# Tuning a nanobody against a BrnT family toxin

The target was a BrnT family toxin from Archaeoglobaceae.

Target sequence: MHYWEEIELIYDDETLNHIVKHNVTIEEVIHVLKHSKKIATKLKEDCYAIIGEYYGRCLALILTREKGNRFILRTARDCNEREKRRYRGKYRK

Starting nanobody, numbered sequentially along the chain: QVQLVESGGGSVQAGGSLRLSCAASGNISSFFRVGWFRQAPGKEREGVAALLVDSGTTYYADSVKGRFTVSLDNAKNTVYLQMNSLKPEDTALYYCAATESSGVIRIGSAEGMKYWGQGTQVTVSA

Folding the sequences together gives this model.
Amino acid sequence: MHYWEEIELIYDDETLNHIVKHNVTIEEVIHVLKHSKKIATKLKEDCYAIIGEYYGRCLALILTREKGNRFILRTARDCNEREKRRYRGKYRK
Amino acid sequence: QVQLVESGGGSVQAGGSLRLSCAASGNISSFFRVGWFRQAPGKEREGVAALLVDSGTTYYADSVKGRFTVSLDNAKNTVYLQMNSLKPEDTALYYCAATESSGVIRIGSAEGMKYWGQGTQVTVSA
């Protein structure tokens, strides 16, 4: 079990530039991880999709595990319609 | 109190190699992240390489990938920067930096670095 609000998060300038193209800030990513109700899905070994919200904005984060409780941010974007429905269905928003 | 002391700088012709050392006065295994930074005259200080102490994971600036290698020797309490295929553009004052602090990290950034060395000069002539 992961306590996503307690993880160590690493990102580089390439990732930062990538999420800016999706109009997502690192502050929004941190908010999702630390403060939002979340749906976490394991995509493959050490790779996770996190769905959460920033003040009503549904965001999808892709993280890969670097070691233990440390994760690398790969991308962050707005949720698609399926992700929004999944999030709302679980948390009734 | 932690002190970092760089050494190994000097003058070298383009294509040459240098190995920088960063000796720590405290236990280097207590750090989360160590890194090398450089500043050329008239330019902003930039990140060159970083190493996460507990995993050995490394990160490099695009301008030095494939030419520079950062490494850690716990027994000697020392961080190294091996610089190969040096270019005149690598001329700068090189700094070692370290921090115990973890959390949210922009790797390669000076943000959150707590301890800094005095710097060692590297000069690469054409």
């Amino acid at each position: 079990m992961h306590y996503w609000e307690e993880i160590e998060l690493i990102y580089d300038d390439e990732t930062l530039n990538h999420i800016v193209k999706h109009n997502v800030t690192i502050e929004e990513v941190i908010h999702v991880l630390k403060h939002s109700k979340k749906i976490a899905t394991k995509l493959k070994e050490d790779c996770y999709a996190i769905i959460g919200e920033y003040y009503g904005r549904c965001l999808a984060l892709i993280l890969t595990r670097e070691k233990g409780n440390r994760f690398i941010l790969r991308t962050a974007r707005d949720c698609n319609e399926r992700e929004k429905r999944r999030y709302r269905g679980k948390y009734r928003k | 109190q932690v002190q970092l002391v760089e050494s190994g700088g000097g003058s070298v012709q383009a294509g040459g190699s240098l190995r920088l050392s960063c000796a720590a006065s405290g236990n280097i295994s207590s750090f989360f992240r160590v890194g090398w930074f450089r500043q050329a005259p008239g330019k902003e200080r930039e990140g060159v390489a970083a190493l996460l102490v507990d995993s050995g994971t490394t990160y490099y600036a695009d301008s030095v990938k494939g030419r520079f290698t950062v490494s850690l020797d716990n027994a000697k309490n020392t961080v190294y920067l091996q610089m190969n295929s040096l270019k005149p553009e690598d001329t700068a004052l090189y700094y070692c930096a370290a921090t115990e602090s973890s959390g949210v990290i922009r790797i390669g950034s000076a943000e959150g670095m707590k301890y800094w060395g005095q710097g060692t000069q590297v000069t690469v002539s054409a």

No experiments stand behind what follows: the structures and binding outcomes are all computed predictions.

## 1. D54E

Placed in the starting nanobody, our first baseline, D54E shifted predicted binding sharply for the worse. D54, in the binder's CDR2, had formed a salt bridge with the target's R70 and a backbone hydrogen bond to its K67. With glutamate, the complex could not be modelled reliably. The charge was unchanged, so the extra methylene may have put the carboxylate out of position.

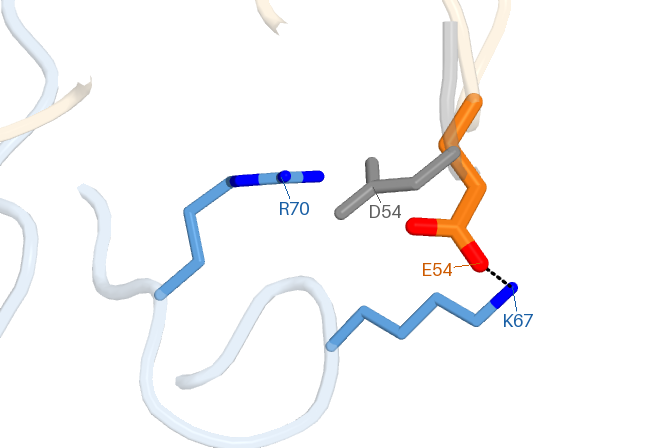
D54E beside the target's K67 and R70, with the old side chain in gray, the new one in orange and target residues in blue. Here and below, any dashes link polar atoms that lie close in one sampled model; the text goes by what most predictions agree on, which may be fewer bonds.

## 2. G103R

In the G103R variant, predicted recognition of the target was poorer. G103, in CDR3, had paired backbone to backbone with the target's strand residue L9. Arginine kept that bond, added hydrogen bonds to the backbone of the target's E5, E6 and I7, and rested against E6. These gains don't explain the decline, though giving up glycine's backbone freedom may have carried a cost.

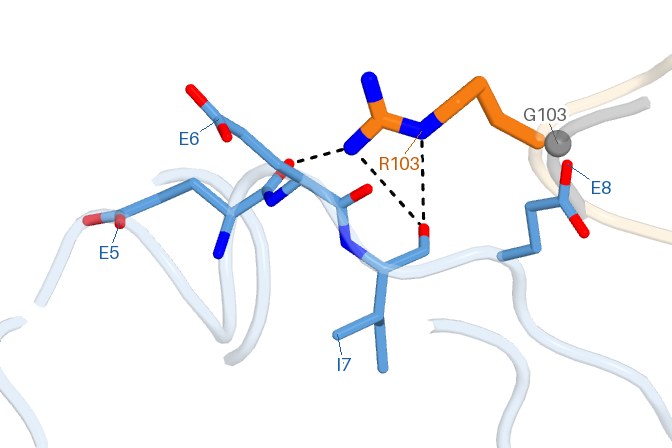
G103R with the target's E5, E6, I7 and E8.

## 3. D54R

With D54R, predicted binding went down steeply, and no dependable binding mode emerged. The replacement put a long, positive side chain where aspartate had met the target's K67 and R70. It probably traded a salt bridge for repulsion, although the glutamate variant had already suggested that charge was only part of the story.

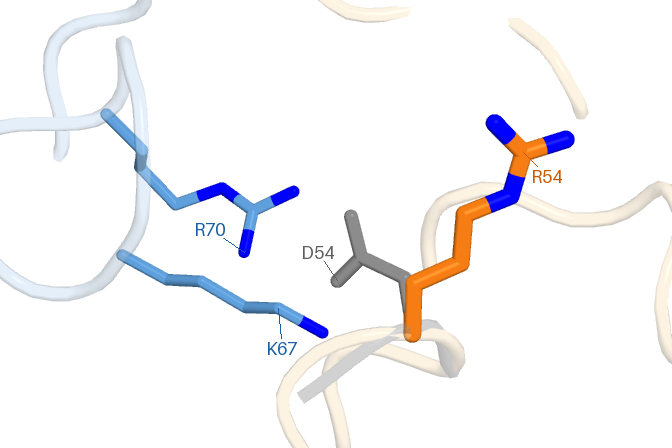
D54R overlaid on the baseline's pose, near the target's K67 and R70.

## 4. F32Y and L52P

Next came F32Y with L52P, and predicted affinity worsened greatly. In CDR1, F32 had leaned on the target's R70, whereas tyrosine packed against its E8 and hydrogen-bonded to it. In CDR2, L52 had only grazed the target's I10, E66 and R70, and proline settled against R70.

Elsewhere, the binder's S55 lost its hydrogen bond to the target's E66, and S102 lost its bond to the target's E8. Proline may have distorted CDR2, but the two replacements could not be judged separately.

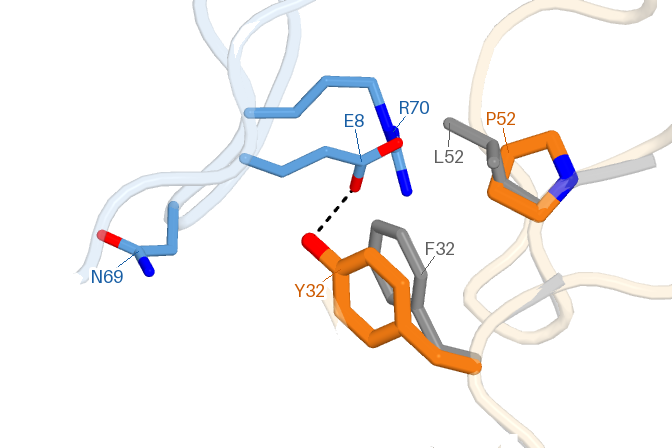
F32Y and L52P near the target's E8, N69 and R70, with the old binder overlaid on the new pose.

## 5. D54N and R106K

Carrying D54N and R106K, the modelled complex appeared far less stable than the baseline, and its contacts were too uncertain to read. Asparagine removed the charge that had paired with the target's R70. In CDR3, R106 had lain against the target's Y11 and formed a salt bridge with its helical D13. Lysine kept the charge but lacked arginine's reach and flat guanidinium group. Either change could have been responsible.

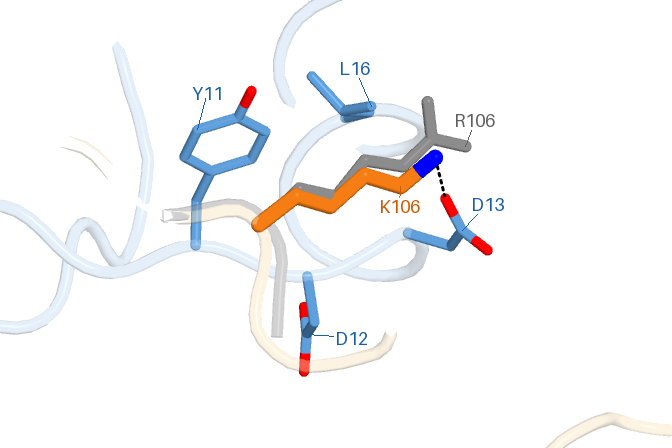
R106K with the target's Y11, D12, D13 and L16.

## 6. D54Q

The binder carrying D54Q was predicted to underperform the baseline by a wide margin, with no clear position on the target. Glutamine can hydrogen-bond, but it is longer than aspartate and cannot form a salt bridge with the target's R70. Together with the glutamate and arginine variants, this suggested that the site needed both a short side chain and a negative charge.

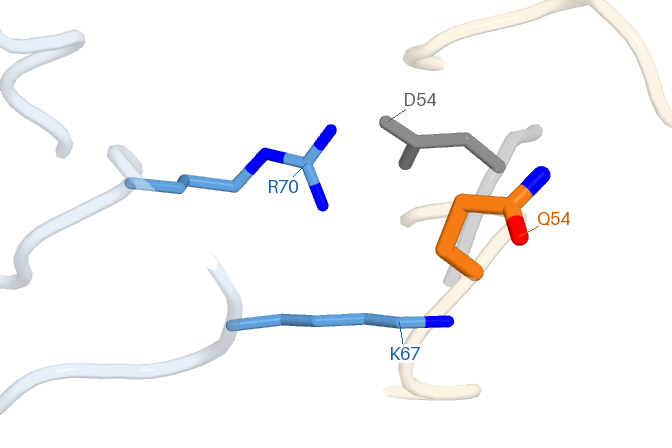
D54Q beside the target's K67 and R70.

## 7. G103A and R106F

Introduced together, G103A and R106F moved predicted binding strongly in the unfavorable direction. The model gave no trustworthy complex. Alanine added a methyl group where the binder's backbone had paired with the target's L9. Phenylalanine could in principle have packed against the target's Y11, but offered no charge for its D13. The cost of each remained unknown.

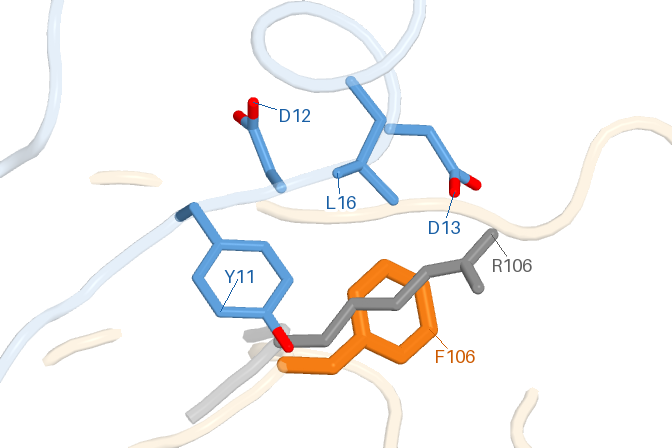
R106F with the target's Y11, D12, D13 and L16.

## 8. S55R and G103A

In the variant with S55R and G103A, predicted recognition was much poorer. S55, in CDR2, had hydrogen-bonded to the target's E66. Arginine might seem a natural partner for that glutamate, but it is much larger than serine, and the target's positive K67 and R70 lay nearby. No reliable structure was available to check this, and alanine at the binder's position 103 could equally have done the damage.

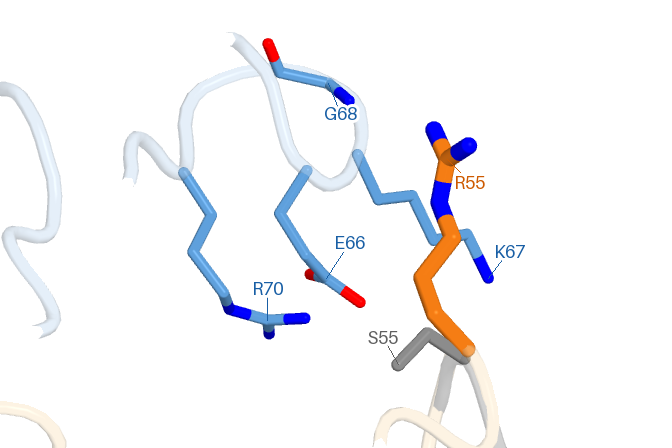
S55R overlaid on the baseline's pose, near the target's E66, K67, G68 and R70.

## 9. F32W and V104F

With F32W and V104F, predicted binding went down. At the binder's position 32, tryptophan kept the contact with the target's R70, reached its I10 and hydrogen-bonded to its E8. In CDR3, V104 had sat against the target's L9 and helical I30. Phenylalanine kept both and extended to the target's I7, L33 and K34.

The broader contact does not account for the result. One or both of the larger rings may have fitted only with some strain.

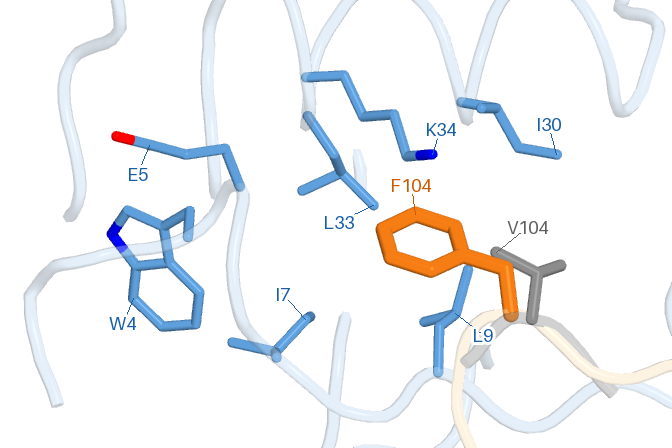
V104F among the target's W4, E5, I7, L9, I30, L33 and K34.

## 10. T57V and Y59Q

T57V and Y59Q were tried together in CDR2, and predicted affinity worsened markedly. T57 had both packed against the target's E66 and hydrogen-bonded to it. Valine has nearly the same shape but no hydroxyl for that bond. The binder's Y59 had made no consistent contact with the target, although its ring may have supported neighboring residues. With no credible model of the complex, neither explanation could be singled out.

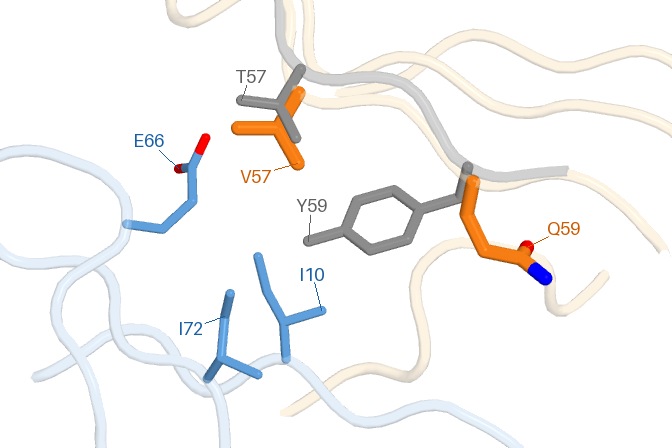
T57V and Y59Q overlaid on the baseline's pose, near the target's I10, E66 and I72.

## 11. D54R and S102R

With D54R and S102R aboard, the modelled complex looked much less stable than the baseline and had no well-defined arrangement. S102, in CDR3, had touched the target's E8 and hydrogen-bonded to it, so arginine offered a plausible charge partner. However, D54R had already caused a large predicted loss alone, and this variant said little about position 102.

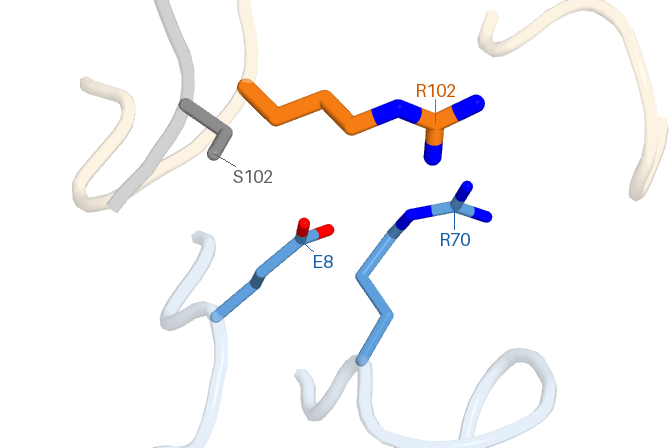
S102R near the target's E8 and R70.

## 12. F32N and S102Y

The binder carrying F32N and S102Y outperformed the baseline in predicted binding. Asparagine gave up phenylalanine's contact with the target's R70 and hydrogen-bonded to its E8. Tyrosine packed against E8 without serine's hydrogen bond, so CDR1 now supplied the polar partner while CDR3 supplied a broad ring.

The binder's L52 also settled against the target's I10, and I105 gained contact with the target's E8 and I10, while I107 lost touch with the target's D12. A closer fit along this strand may explain the gain, which belonged to the pair. Both replacements went into the new baseline.

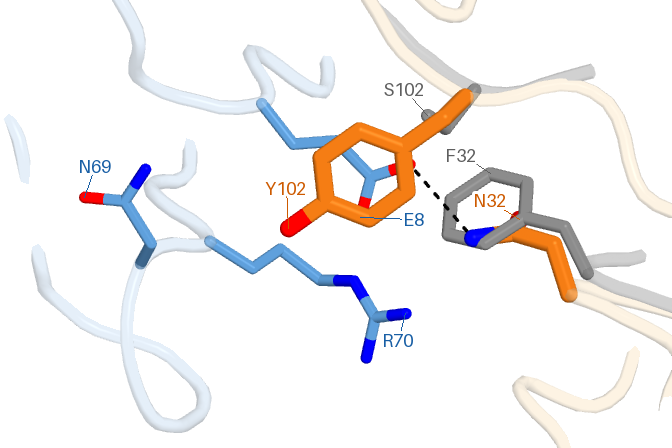
F32N and S102Y with the target's E8, N69 and R70.

## 13. D54L and I107L

Placed in the new baseline, D54L and I107L shifted predicted binding far downward, leaving no convincing complex. D54 had sat near the like-charged E66 of the target, but leucine could only relieve that by giving up the salt bridge to R70. In CDR3, I107 had packed against the target's I10 and paired with the backbone of its Y11. Leucine's different branching might have mattered there, but changing position 54 was a sufficient explanation.

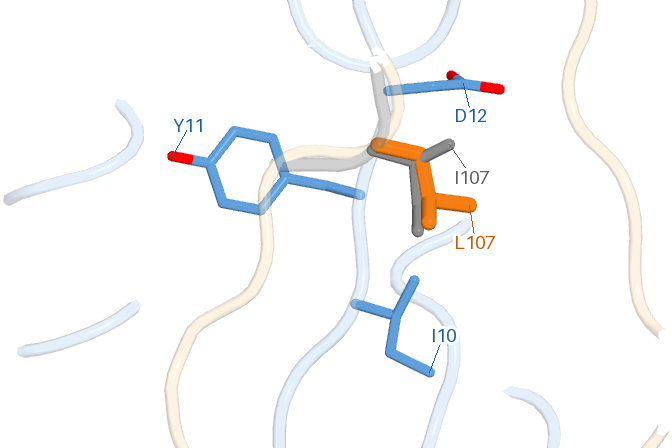
I107L with the target's I10, Y11 and D12.

## 14. Y102R and G103Y

In the variant with Y102R and G103Y, predicted recognition was far poorer, and the binder's placement was uncertain. Arginine removed the ring that had covered the target's E8, while tyrosine added bulk where glycine had paired with the target's L9. Either could have disturbed CDR3. An opposite charge near E8 was evidently not enough to sustain this combination.

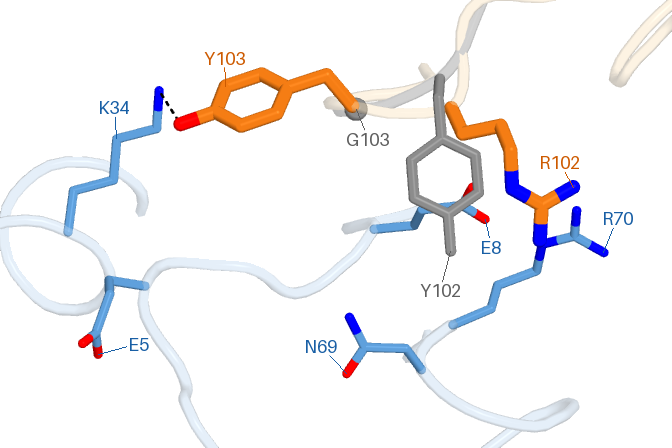
Y102R and G103Y near the target's E5, E8, K34, N69 and R70.

## 15. Y59R and R106F

With Y59R and R106F, predicted binding fell a long way. In this baseline, the binder's Y59 had brushed the target's I10 and I72, a greasy surface poorly suited to a charge. R106 had lain against the target's Y11 and L16 while forming its salt bridge with D13, which phenylalanine could not preserve. The modelled complex was too doubtful to show which change mattered more.

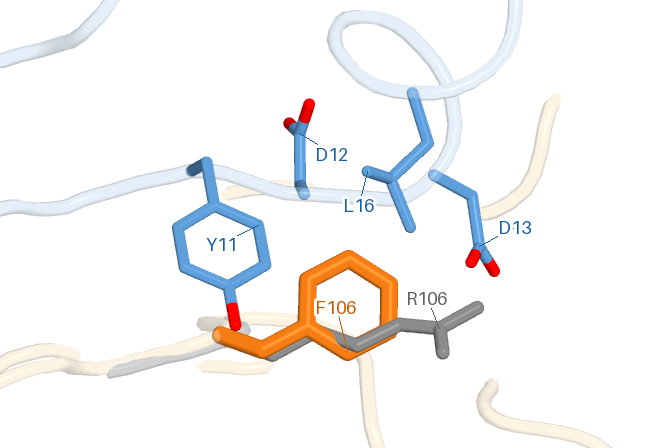
R106F beside the target's Y11, D12, D13 and L16.

## 16. L52F

Next was L52F alone, and predicted affinity improved. Leucine had packed against the target's I10 and R70, and phenylalanine kept the same partners. The binder's T57 gained packing against the target's E66, while I107 lost its contact with the target's I10.

The flat ring probably filled the space between isoleucine and the arginine side chain more fully. L52F joined F32N and S102Y in the baseline.

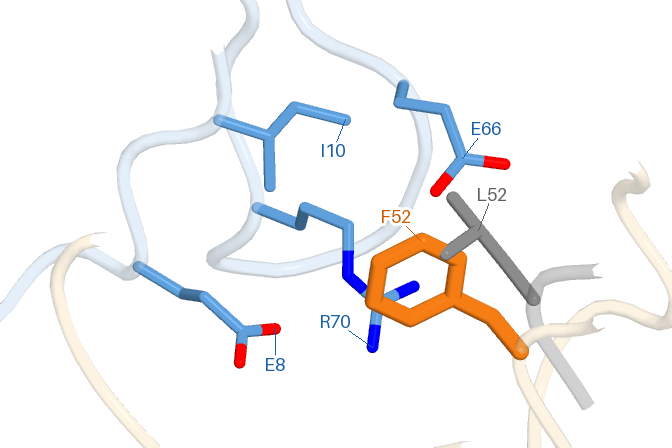
L52F among the target's E8, I10, E66 and R70.

## 17. N32F

Carrying N32F, a return to the original CDR1 residue, the modelled complex appeared far less stable than the baseline. The hydrogen bond to the target's E8 disappeared, and phenylalanine made only glancing contact with its R70. The binder's I107 regained contact with the target's D12.

This isolated the value of N32 alongside F52 and Y102. Small size may have mattered as well as polarity, since tyrosine and tryptophan had also bonded to E8 in paired variants that fared worse.

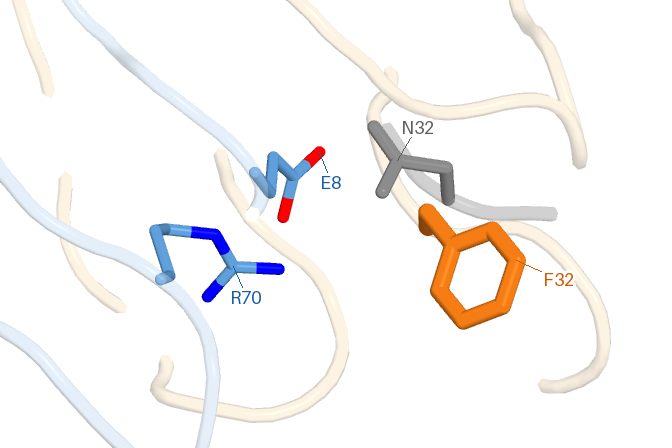
N32F near the target's E8 and R70.

## 18. Y59F

The binder carrying Y59F roughly matched the baseline in predicted binding. Y59 had by now settled against the target's I10, and phenylalanine touched both I10 and I72. The hydroxyl therefore seemed dispensable beside these nonpolar residues. With no clear gain, the baseline kept tyrosine.

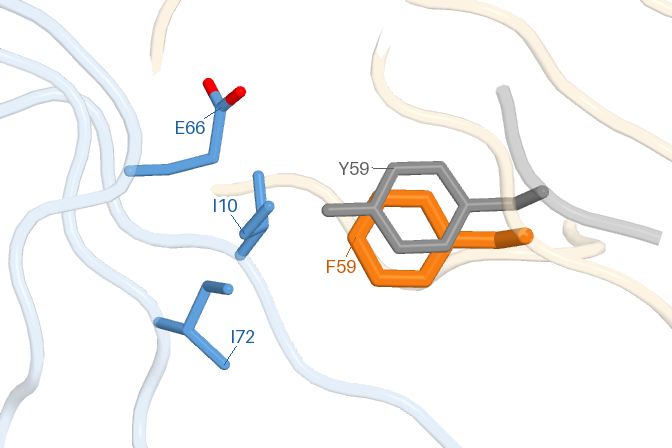
Y59F with the target's I10, E66 and I72.

## 19. R106I

Placed in the baseline, R106I shifted predicted binding heavily for the worse, and no reliable complex was found. Isoleucine could not form the salt bridge with the target's D13, and it is short for covering both Y11 and L16. Made alone, this replacement showed that position 106 was sensitive in its own right, probably because arginine combined reach, packing and charge.

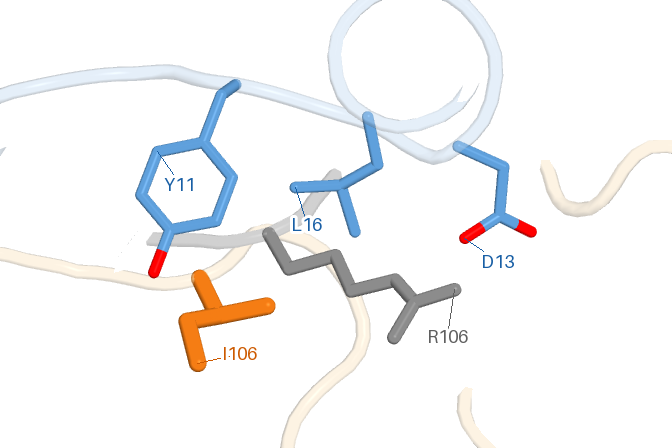
R106I beside the target's Y11, D13 and L16.

## What this target wants from a binder

The best design came from variant 16 and carried F32N, L52F and S102Y. Its interface was modelled with confidence, and its predicted binding was far better than that of the starting nanobody.

Final sequence: QVQLVESGGGSVQAGGSLRLSCAASGNISSFNRVGWFRQAPGKEREGVAALFVDSGTTYYADSVKGRFTVSLDNAKNTVYLQMNSLKPEDTALYYCAATESYGVIRIGSAEGMKYWGQGTQVTVSA

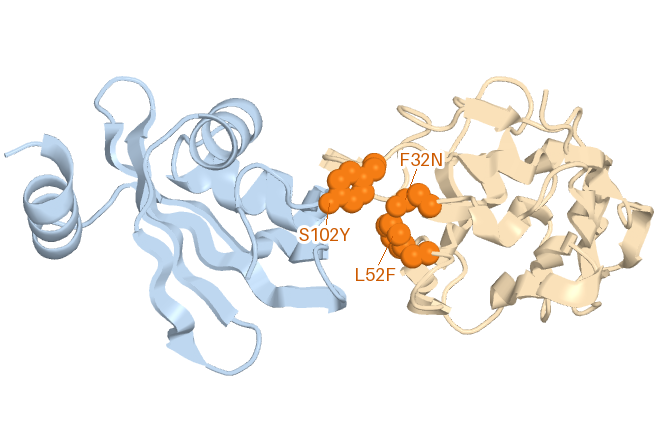
The final complex, with the target in pale blue, the binder in pale orange and the side chains that differ from the start as orange spheres.

The predictions favor a CDR3 that runs along the target's strand, with the backbones of G103, I105 and I107 bonding to the target's L9 and Y11. Glycine was preferred at 103, and V104 supplied compact nonpolar packing against the target's L9, Y11 and I30. Arginine was preferred at 106, linking the target's Y11 and L16 to a salt bridge with its D13.

Around the target's E8, they favor a small polar residue at the binder's position 32, paired with tyrosine at 102. In the final model, that tyrosine also hydrogen-bonded to the target's N69 and the backbone of its E6.

In CDR2, they favor aspartate at 54 for the target's K67 and R70, and phenylalanine at 52 against its I10 and R70. Either tyrosine or phenylalanine served at 59. The hydroxyls of S55 and T57 suited the target's E66, though neither was tested alone.

Above all, the predictions argue against replacing the binder's D54, even with glutamate, or swapping R106 for a nonpolar residue. They also discourage bulk at 103 and a return to phenylalanine at 32. Larger side chains that merely touched more of the target were no guarantee of better predicted binding.